A binder at this site faces a mixed chemical problem. A helix on the target displays aromatic rings beside long, positively charged side chains. Rings favor burial away from water, whereas charges are costly to bury without a polar partner, and one binding surface has to accommodate both.

The target is UPF0102 protein Pmgp_01191 from Bacillota, or possibly one domain of it: MTIRRKQLGSKGEEAACQYLKKNGYRILCRNYSCSLGEIDIVAQEGEYLVFVEVRSKSSEGFGLAEESITKRKQSRLRQLAWYYLKAERKTGSDCRFDVIAVEFDLDDRVKRLEHIENAF

The starting binder is a 120-residue nanobody: QVQLQESGGGLVQAGGSLRLSCAASGSIRNVVAMGWYRQAPGKQRELVAAIFSDGVTVYANSVKGRFTISRDNAANTVYLQMNSLKPEDTAVYYCNVDLRVRPGSTVDYWGQGTQVTVSS

The predicted pose of the binder on its target:
Amino acid sequence: MTIRRKQLGSKGEEAACQYLKKNGYRILCRNYSCSLGEIDIVAQEGEYLVFVEVRSKSSEGFGLAEESITKRKQSRLRQLAWYYLKAERKTGSDCRFDVIAVEFDLDDRVKRLEHIENAF
Amino acid sequence: QVQLQESGGGLVQAGGSLRLSCAASGSIRNVVAMGWYRQAPGKQRELVAAIFSDGVTVYANSVKGRFTISRDNAANTVYLQMNSLKPEDTAVYYCNVDLRVRPGSTVDYWGQGTQVTVSS
């Protein structure tokens, strides 16, 4: 992963976090990880636990902002969510998987942000 | 309904090994994960190891490298091989099966538990 892609991903996660806060979500955790991998954002909306995958793209064509998430990645995210529920003792909560796609302009400003609820 | 029966617990000296078995019977459909939890006196029940329906495994850090979870799908049986046992592994070990009831939601079933006691 290049330095540019790491910076883009980090900026995308920050933009997603600010968007979620402005839209009434409470951020519970960022970059939740275990041996299964990482969840970008775990948030609460009402009674829902929302597991958020953030995708970033620049106008230079870097990133994967609008590509669908593979079945393998979806399965891994479900396993990560399972682990989170057990570790945080939130078994039985209503859960949802969202995608936030962030596109940056050439000046690294957010050009577009799309929030896809119940992405999978 | 699902019924779980654990076996294989007992008393063993530090450094020894035990193999736990958990046979599942009943209406077993849409398995998300099968696993083992333990509860020592005065402590909360904690995840020890789990195996997902796709065969991916996860372990608590305290047992990684010493314990191995495996599954025989034809027999609906999950096993926990416990090597290099330590006195701090002393606990009641519970089998657990999580079944998917709807997207993002599971229901779990528990065995009665089997005592593992590791003497110094």
């Amino acid at each position: 992963m290049t330095i540019r892609r790491k910076q883009l991903g980090s900026k995308g996660e920050e933009a997603a976090c600010q968007y979620l806060k402005k839209n009434g979500y409470r951020i519970l955790c960022r970059n939740y990880s275990c041996s299964l991998g990482e969840i970008d954002i775990v948030a609460q909306e009402g009674e829902y636990l929302v597991f958020v995958e953030v995708r970033s793209k620049s106008s230079e064509g870097f990133g994967l902002a609008e590509e669908s998430i593979t079945k393998r990645k979806q399965s891994r995210l479900r396993q990560l969510a399972w682990y989170y529920l057990k570790a945080e003792r939130k078994t039985g909560s209503d859960c949802r998987f969202d995608v936030i796609a962030v596109e940056f302009d050439l000046d690294d400003r957010v050009k577009r942000l799309e929030h896809i609820e119940n992405a999978f | 309904q699902v019924q779980l029966q654990e076996s294989g617990g007992g008393l063993v000296q530090a450094g020894g090994s035990l193999r736990l078995s958990c046979a599942a019977s009943g209406s077993i459909r849409n398995v998300v994960a099968m696993g083992w939890y333990r509860q020592a006196p005065g402590k909360q029940r904690e995840l020890v190891a789990a195996i997902f329906s796709d065969g991916v495994t996860v372990y608590a850090n305290s047992v990684k490298g010493r314990f191995t979870i495996s599954r025989d799908n034809a027999a609906n049986t999950v096993y926990l091989q416990m090597n290099s046992l330590k006195p701090e592994d002393t606990a009641v070990y519970y089998c657990n099966v999580d079944l998917r009831v709807r997207p993002g939601s599971t229901v779990d079933y528990w065995g009665q538990g089997t005592q593992v006691t590791v003497s110094s």

All structures and effects described here come from a structural model, so they are plausible predictions that no experiment has verified. Numbering runs sequentially along each chain and follows no antibody scheme.

At the start, the binder's Val32, Ala33, Leu47, Ala50 and Phe52 surround the target's Trp82, while its Asp98 and Asp108 pair with the target's Lys86. Each variant edits the current lead, initially this design, and is compared with it.

## Variant 1: positions 32 and 33

In the presence of Val32Pro + Ala33Val, in CDR1, predicted binding appears unaffected. Valine at 33 still rests against the target's Trp82, but proline at 32 loses that contact. Elsewhere, the binder's Pro103 reaches target Cys95, and its Phe52 leaves target Leu36. Gains and losses may cancel, and neither edit is kept.

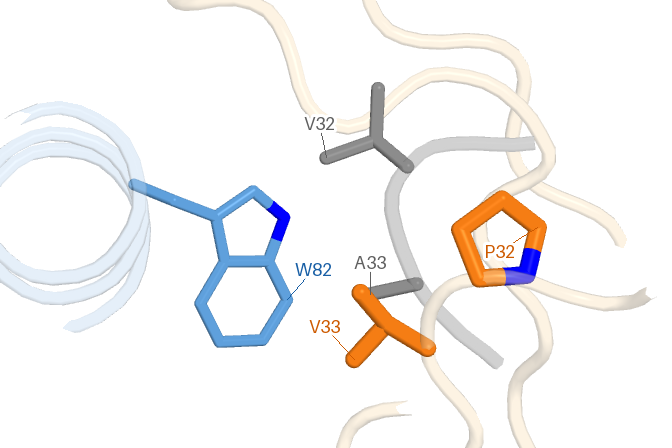
Val32Pro + Ala33Val beside target Trp82, with old side chains in gray, new ones in orange and target residues in blue. Only one of the repeated predictions is pictured each time, with dashes for its possible hydrogen bonds; the text goes by what most predictions agree on, which may be fewer bonds.

## Variant 2: position 57

If we introduce Thr57Val in CDR2, the model predicts steady binding. Threonine only grazes the target's Leu36, and the similarly sized valine grazes Ser35 and Leu36. The hydroxyl probably matters little at this edge of the interface. Threonine stays.

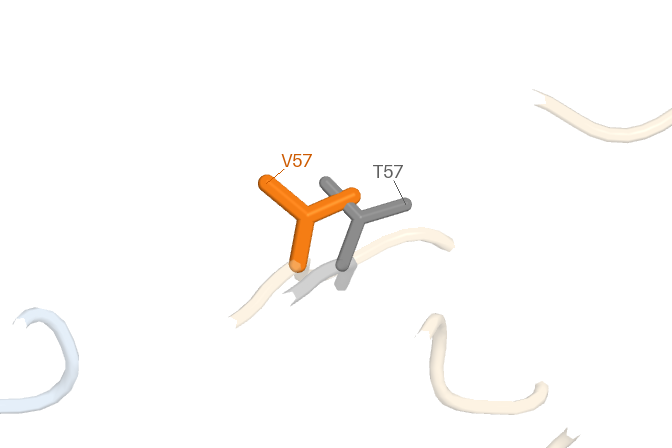
Thr57Val, with no target residue near enough to be drawn.

## Variant 3: position 32

For Val32Trp in CDR1, the predicted direction of binding is level. Valine touches only the target's Trp82, whereas the broad indole also covers Arg78 and Gln79, and binder Asn96 gains a hydrogen bond to target Lys86. The contacts do not explain why this brings no benefit. The lead is unchanged.

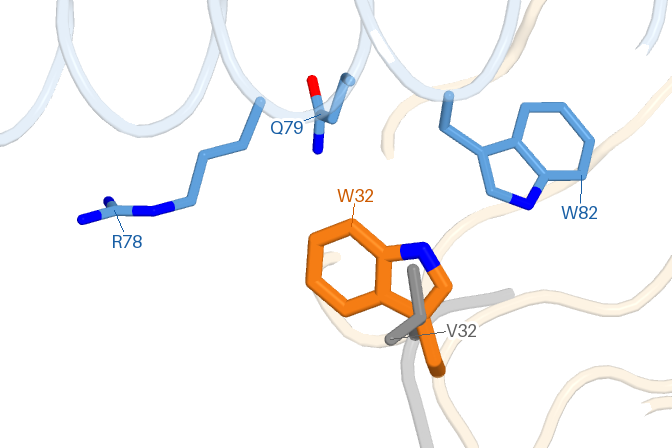
Val32Trp with target Arg78, Gln79 and Trp82.

## Variant 4: positions 52 and 104

With Phe52Glu + Gly104Phe, in CDR2 and CDR3, predicted affinity decreases relative to the current lead. Phe52 lies against the target's Leu36, Gln79 and Trp82; glutamate instead hydrogen-bonds to Gln79 and Tyr83. Gly104 skims target Ser93, and its replacement finds no lasting partner.

The binder shifts, taking its Leu47 and Ala50 off Trp82. Lost nonpolar cover is a plausible cause, though the two edits cannot be separated. Both are dropped.

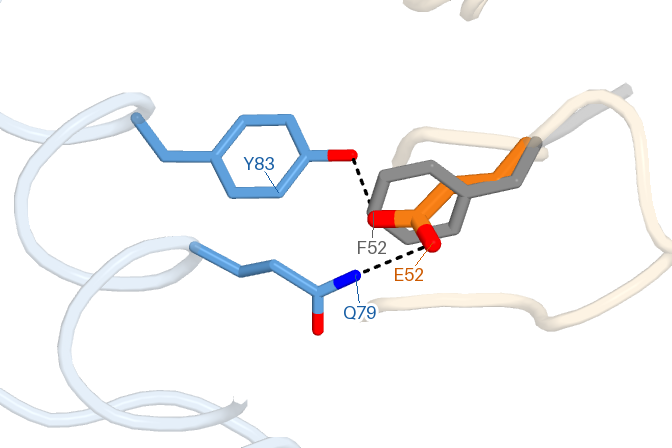
Phe52Glu with target Gln79 and Tyr83, the old binder overlaid on the new pose.

## Variant 5: positions 52 and 96

In the presence of Phe52Tyr + Asn96Ser, in CDR2 and CDR3, modelled binding appears diminished. The binder docks differently. Its ring at 52 leaves the target's Leu36 and Gln79 to lie against Trp82, Tyr83 and Lys86, hydrogen-bonding to the backbone of Tyr83 and Ala87. Serine at 96 bonds to target Arg89, where asparagine had no stable contact. Either edit could drive the rearrangement, and neither is kept.

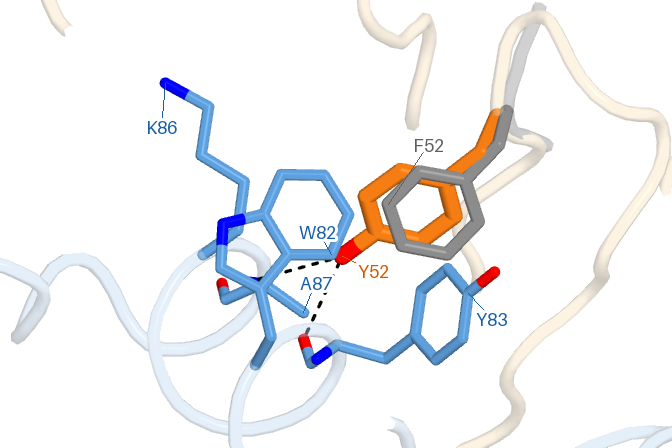
Phe52Tyr with target Trp82, Tyr83, Lys86 and Ala87, the old binder overlaid on the new pose.

## Variant 6: position 56

Introducing Val56Trp in CDR2 gives much looser predicted binding. Valine brushes the target's Leu36 and Gln79, but with tryptophan the model cannot place the binder reliably. A light contact need not mean spare room, and the indole may simply be too large. Valine stays.

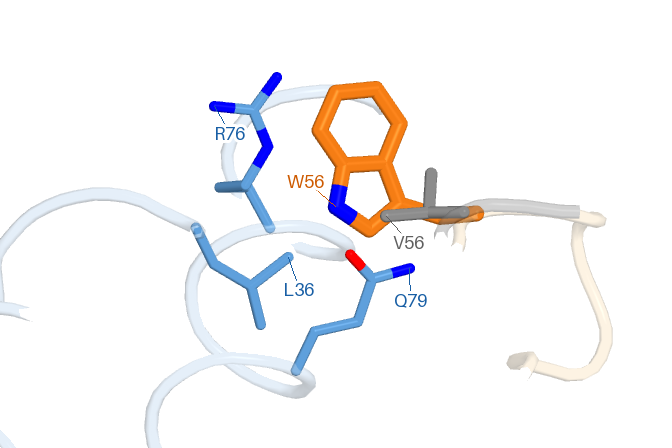
Val56Trp with target Leu36, Arg76 and Gln79.

## Variant 7: positions 103 and 108

For Pro103Arg + Asp108Glu, both in CDR3, predicted binding moves upward. Proline has no consistent contact, and arginine just reaches the target's Cys95. Glutamate preserves aspartate's salt bridge to target Lys86 and, being one methylene longer, also rests against Thr91. Binder Asn96 gains a hydrogen bond to Lys86, while packing on target Arg89 and Leu36 thins.

Longer reach at 108 may help, as may freeing the backbone from proline. Both edits enter the current lead.

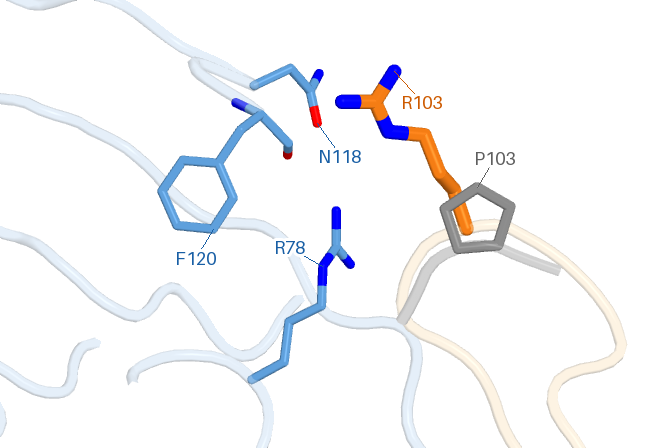
Pro103Arg with target Arg78, Asn118 and Phe120.

## Variant 8: position 52

With Phe52Leu in CDR2, predicted affinity falls far below that of the current lead. The ring spanning target Leu36, Gln79 and Trp82 is gone, and no dependable pose emerges. Because leucine is also hydrophobic, this single edit suggests that the size and flat shape of phenylalanine matter. Phe52 stays.

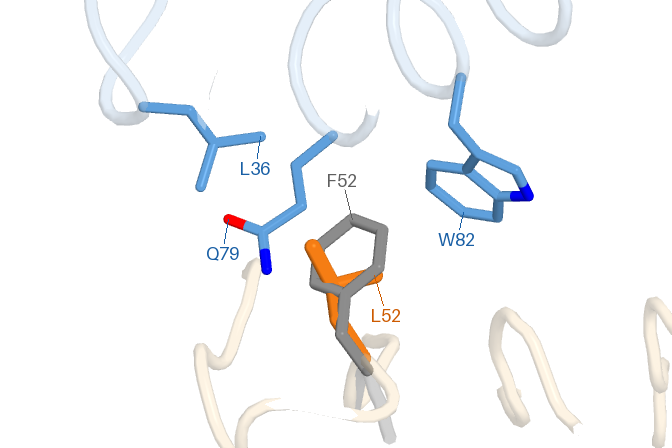
Phe52Leu with target Leu36, Gln79 and Trp82, the variant overlaid on the earlier pose.

## Variant 9: positions 104 and 105

In the presence of Gly104Asn + Ser105Arg, in CDR3, predicted binding appears enhanced. The old residues only skim the target's Gly92 to Cys95 stretch. Asn104 now hydrogen-bonds to target Arg78, packs against Cys95 and Phe97, and pairs backbone to backbone with Cys95. Arg105 bonds to the backbone of target Gly92 and forms a salt bridge with Asp94.

A strand edge and its adjoining loop offer exposed polar groups, which these residues seem well suited to satisfy. Both edits are carried forward and share the credit.

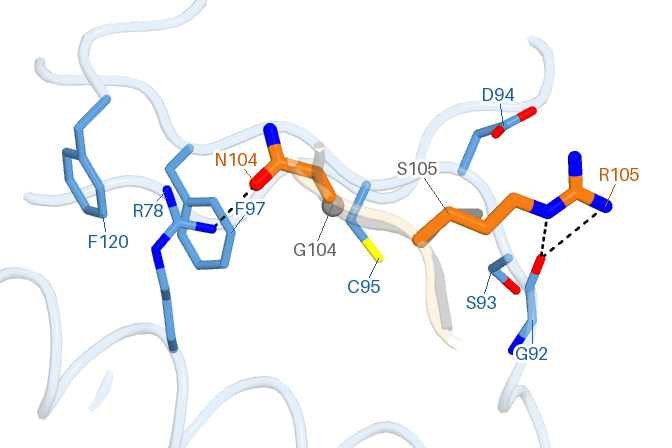
Gly104Asn + Ser105Arg with target Arg78, Gly92 to Cys95, Phe97 and Phe120.

## Variant 10: position 102

If we introduce Arg102Pro in CDR3, we see tighter predicted binding. Arg102 gives up a salt bridge to the target's Asp94, and proline makes no lasting contact. However, binder Arg103 now pairs with Asp94, leaving target Phe120 and the like-charged Arg78, and binder Asp98 packs against target Lys86.

Proline restricts the backbone, so it may hold the loop in a better arrangement without itself gripping the target. It joins the current lead.

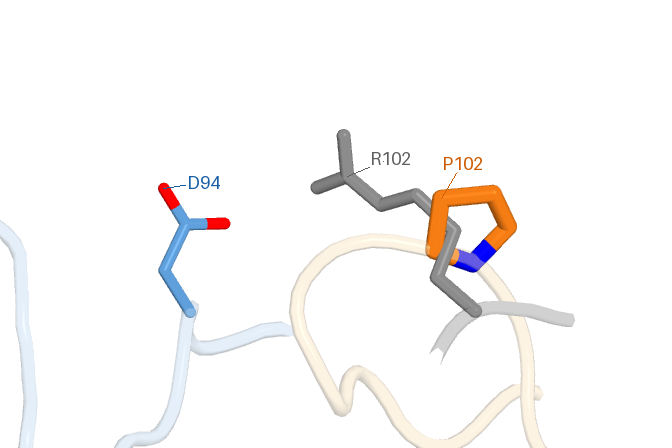
Arg102Pro with target Asp94.

## Variant 11: positions 100 and 106

For Arg100Gln + Thr106Leu, in CDR3, the predicted trend in binding is flat. Glutamine removes a positive charge near the target's Arg78. Where threonine packs only on target Thr91, leucine also reaches Trp82 and Leu85 and makes a backbone hydrogen bond with Thr91. Both changes look chemically favorable, so the contacts leave this result unexplained. Neither is kept.

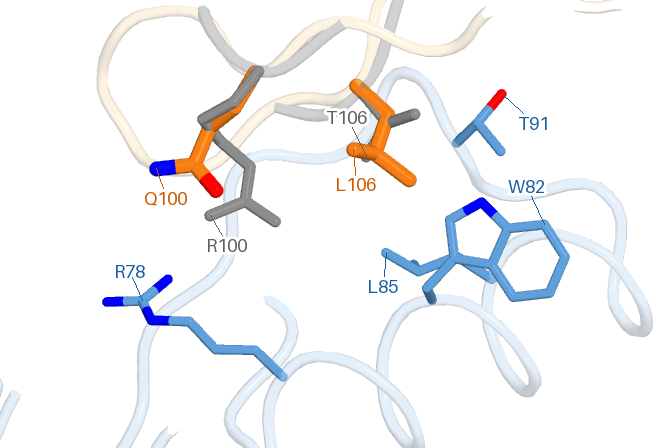
Arg100Gln + Thr106Leu with target Arg78, Trp82, Leu85 and Thr91.

## Variant 12: position 103

With Arg103Asn in CDR3, predicted affinity matches that of the current lead. The salt bridge to target Asp94 disappears, but packing on Asp94 and the backbone hydrogen bond with Cys95 persist. The charge therefore seems dispensable here. Arginine remains in the lead.

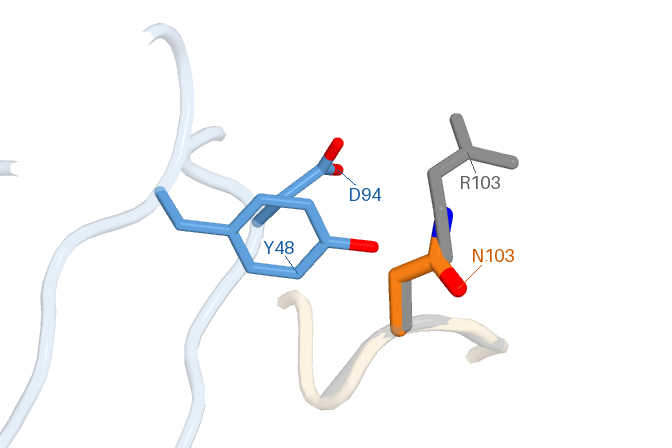
Arg103Asn with target Tyr48 and Asp94.

## Variant 13: position 108

In the presence of Glu108Asn, in CDR3, computed binding appears diminished. Asparagine retains the hydrogen bond to the target's Thr91 but loses both the packing there and the salt bridge to Lys86. A new hydrogen bond from binder Tyr37 to Lys86 apparently cannot compensate. Charge, reach or both probably matter, and glutamate stays.

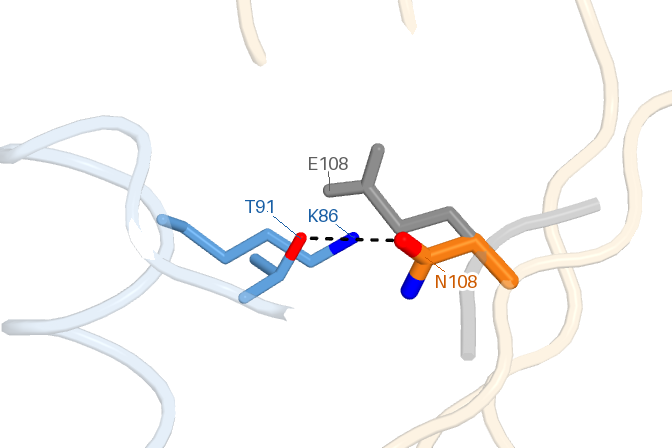
Glu108Asn with target Lys86 and Thr91.

## Variant 14: positions 100 and 106

Introducing Arg100Ala + Thr106Leu in CDR3 leaves predicted binding steady. Alanine withdraws from the target's Arg78, and leucine again extends from target Thr91 to Trp82 and Leu85. Binder Arg105 loses its packing on target Ser93. Once more the added nonpolar contact brings no evident net gain, and the lead stands.

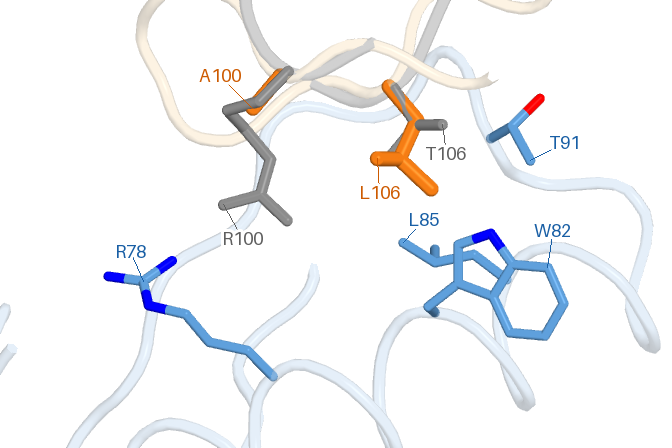
Arg100Ala + Thr106Leu with target Arg78, Trp82, Leu85 and Thr91.

## Variant 15: positions 50 and 52

For Ala50Asp + Phe52Thr, in CDR2, predicted binding moves sharply downward. Both original residues pack against the target's Trp82, and the variant has no reliable placement. One edit puts a charge at a nonpolar contact and the other removes a ring; either could be enough. Both are discarded.

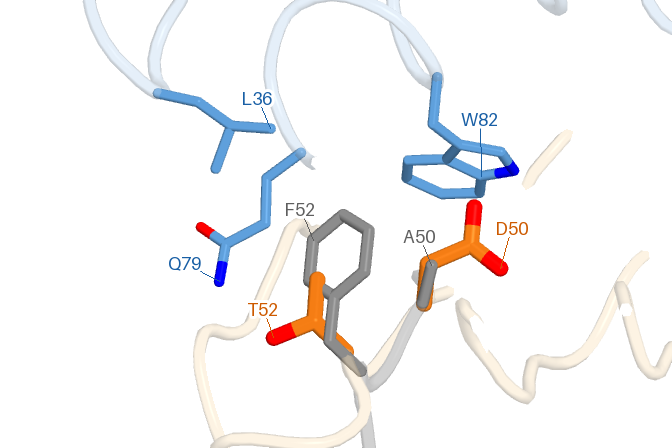
Ala50Asp + Phe52Thr with target Leu36, Gln79 and Trp82.

## Variant 16: positions 105 and 108

With Arg105Glu + Glu108Asp, in CDR3, predicted affinity decreases greatly relative to the current lead. Arg105 lies along the target's Gly92, Ser93 and Asp94, whereas glutamate holds no contact. Aspartate at 108 keeps the bridge to target Lys86 but loses Thr91, and the binder shifts.

Repulsion between Glu105 and target Asp94 is a reasonable suspect, although the shorter acid at 108 may contribute. Neither edit is kept.

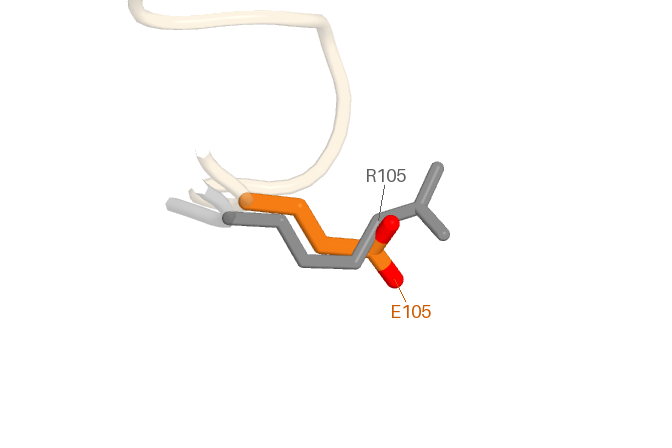
Arg105Glu, with the old binder overlaid on the new pose and no target residue near enough to be drawn.

## Variant 17: positions 105 and 108

In the presence of Arg105Tyr + Glu108Leu, in CDR3, predicted binding appears greatly diminished. The pose moves: position 105 leaves the target's Gly92 to Asp94 for Cys29, and position 108 leaves Lys86 and Thr91 for Cys34. These uncharged residues probably cannot anchor the loop to its former polar partners. Both are dropped.

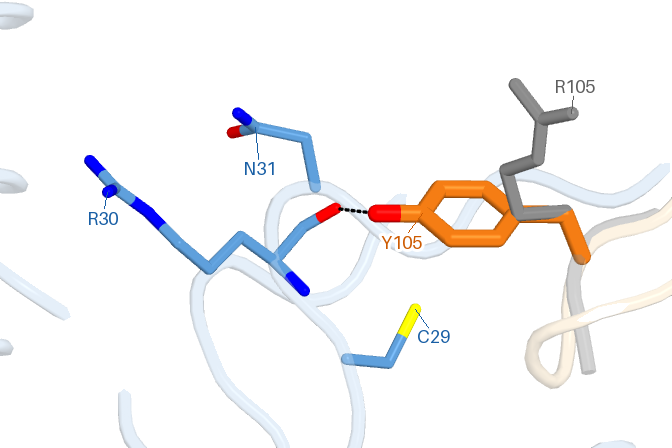
Arg105Tyr with target Cys29, Arg30 and Asn31, the old binder overlaid on the new pose.

## Variant 18: position 100

If we introduce Arg100Asn in CDR3, the model again gives steady binding. Asparagine only grazes the target's Arg78, relieving the like-charge approach, and binder Asn104 gains packing on target Phe97. With this edit tested alone, the repulsion seems to cost little, perhaps because water screens it. The lead is unchanged.

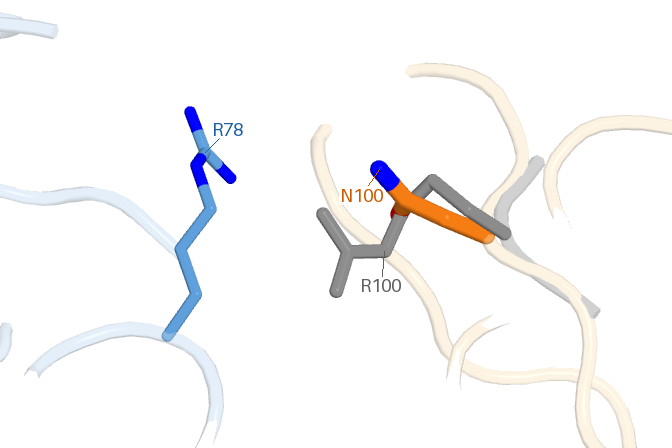
Arg100Asn with target Arg78.

## The resulting design

The best design overall is variant 10, which carries Arg102Pro + Pro103Arg + Gly104Asn + Ser105Arg + Asp108Glu, all in CDR3. It is predicted to bind far better than the starting nanobody, and its interface is modelled with confidence.

Final sequence: QVQLQESGGGLVQAGGSLRLSCAASGSIRNVVAMGWYRQAPGKQRELVAAIFSDGVTVYANSVKGRFTISRDNAANTVYLQMNSLKPEDTAVYYCNVDLRVPRNRTVEYWGQGTQVTVSS

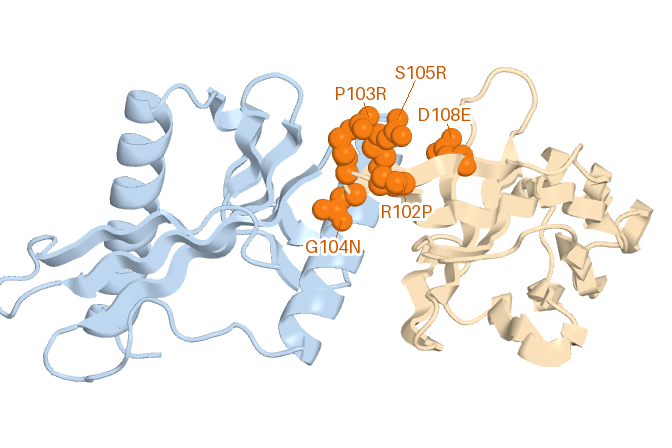
The final complex, with the target pale blue, the binder pale orange and side chains that differ from the start as orange spheres.

## What this target wants

On the helix, the predictions favor nonpolar cover for target Trp82, supplied by binder positions 32, 33, 50 and especially Phe52. Target Lys86 is best met by acids, with Asp98 and a Glu108 long enough to reach Thr91 as well.

Along the target's Gly92 to Cys95 stretch, they favor proline at binder position 102, backbone pairing through 103, and Asn104 with Arg105, which were introduced together. Positions 32, 57, 100, 103 and 106 tolerate the tested alternatives without predicted gain.

The predictions argue against replacing Phe52, putting tryptophan at 56, or swapping Glu108 for a neutral residue. Acids at 50 and 105 and tyrosine at 105 also look risky, though each was tested only alongside another edit.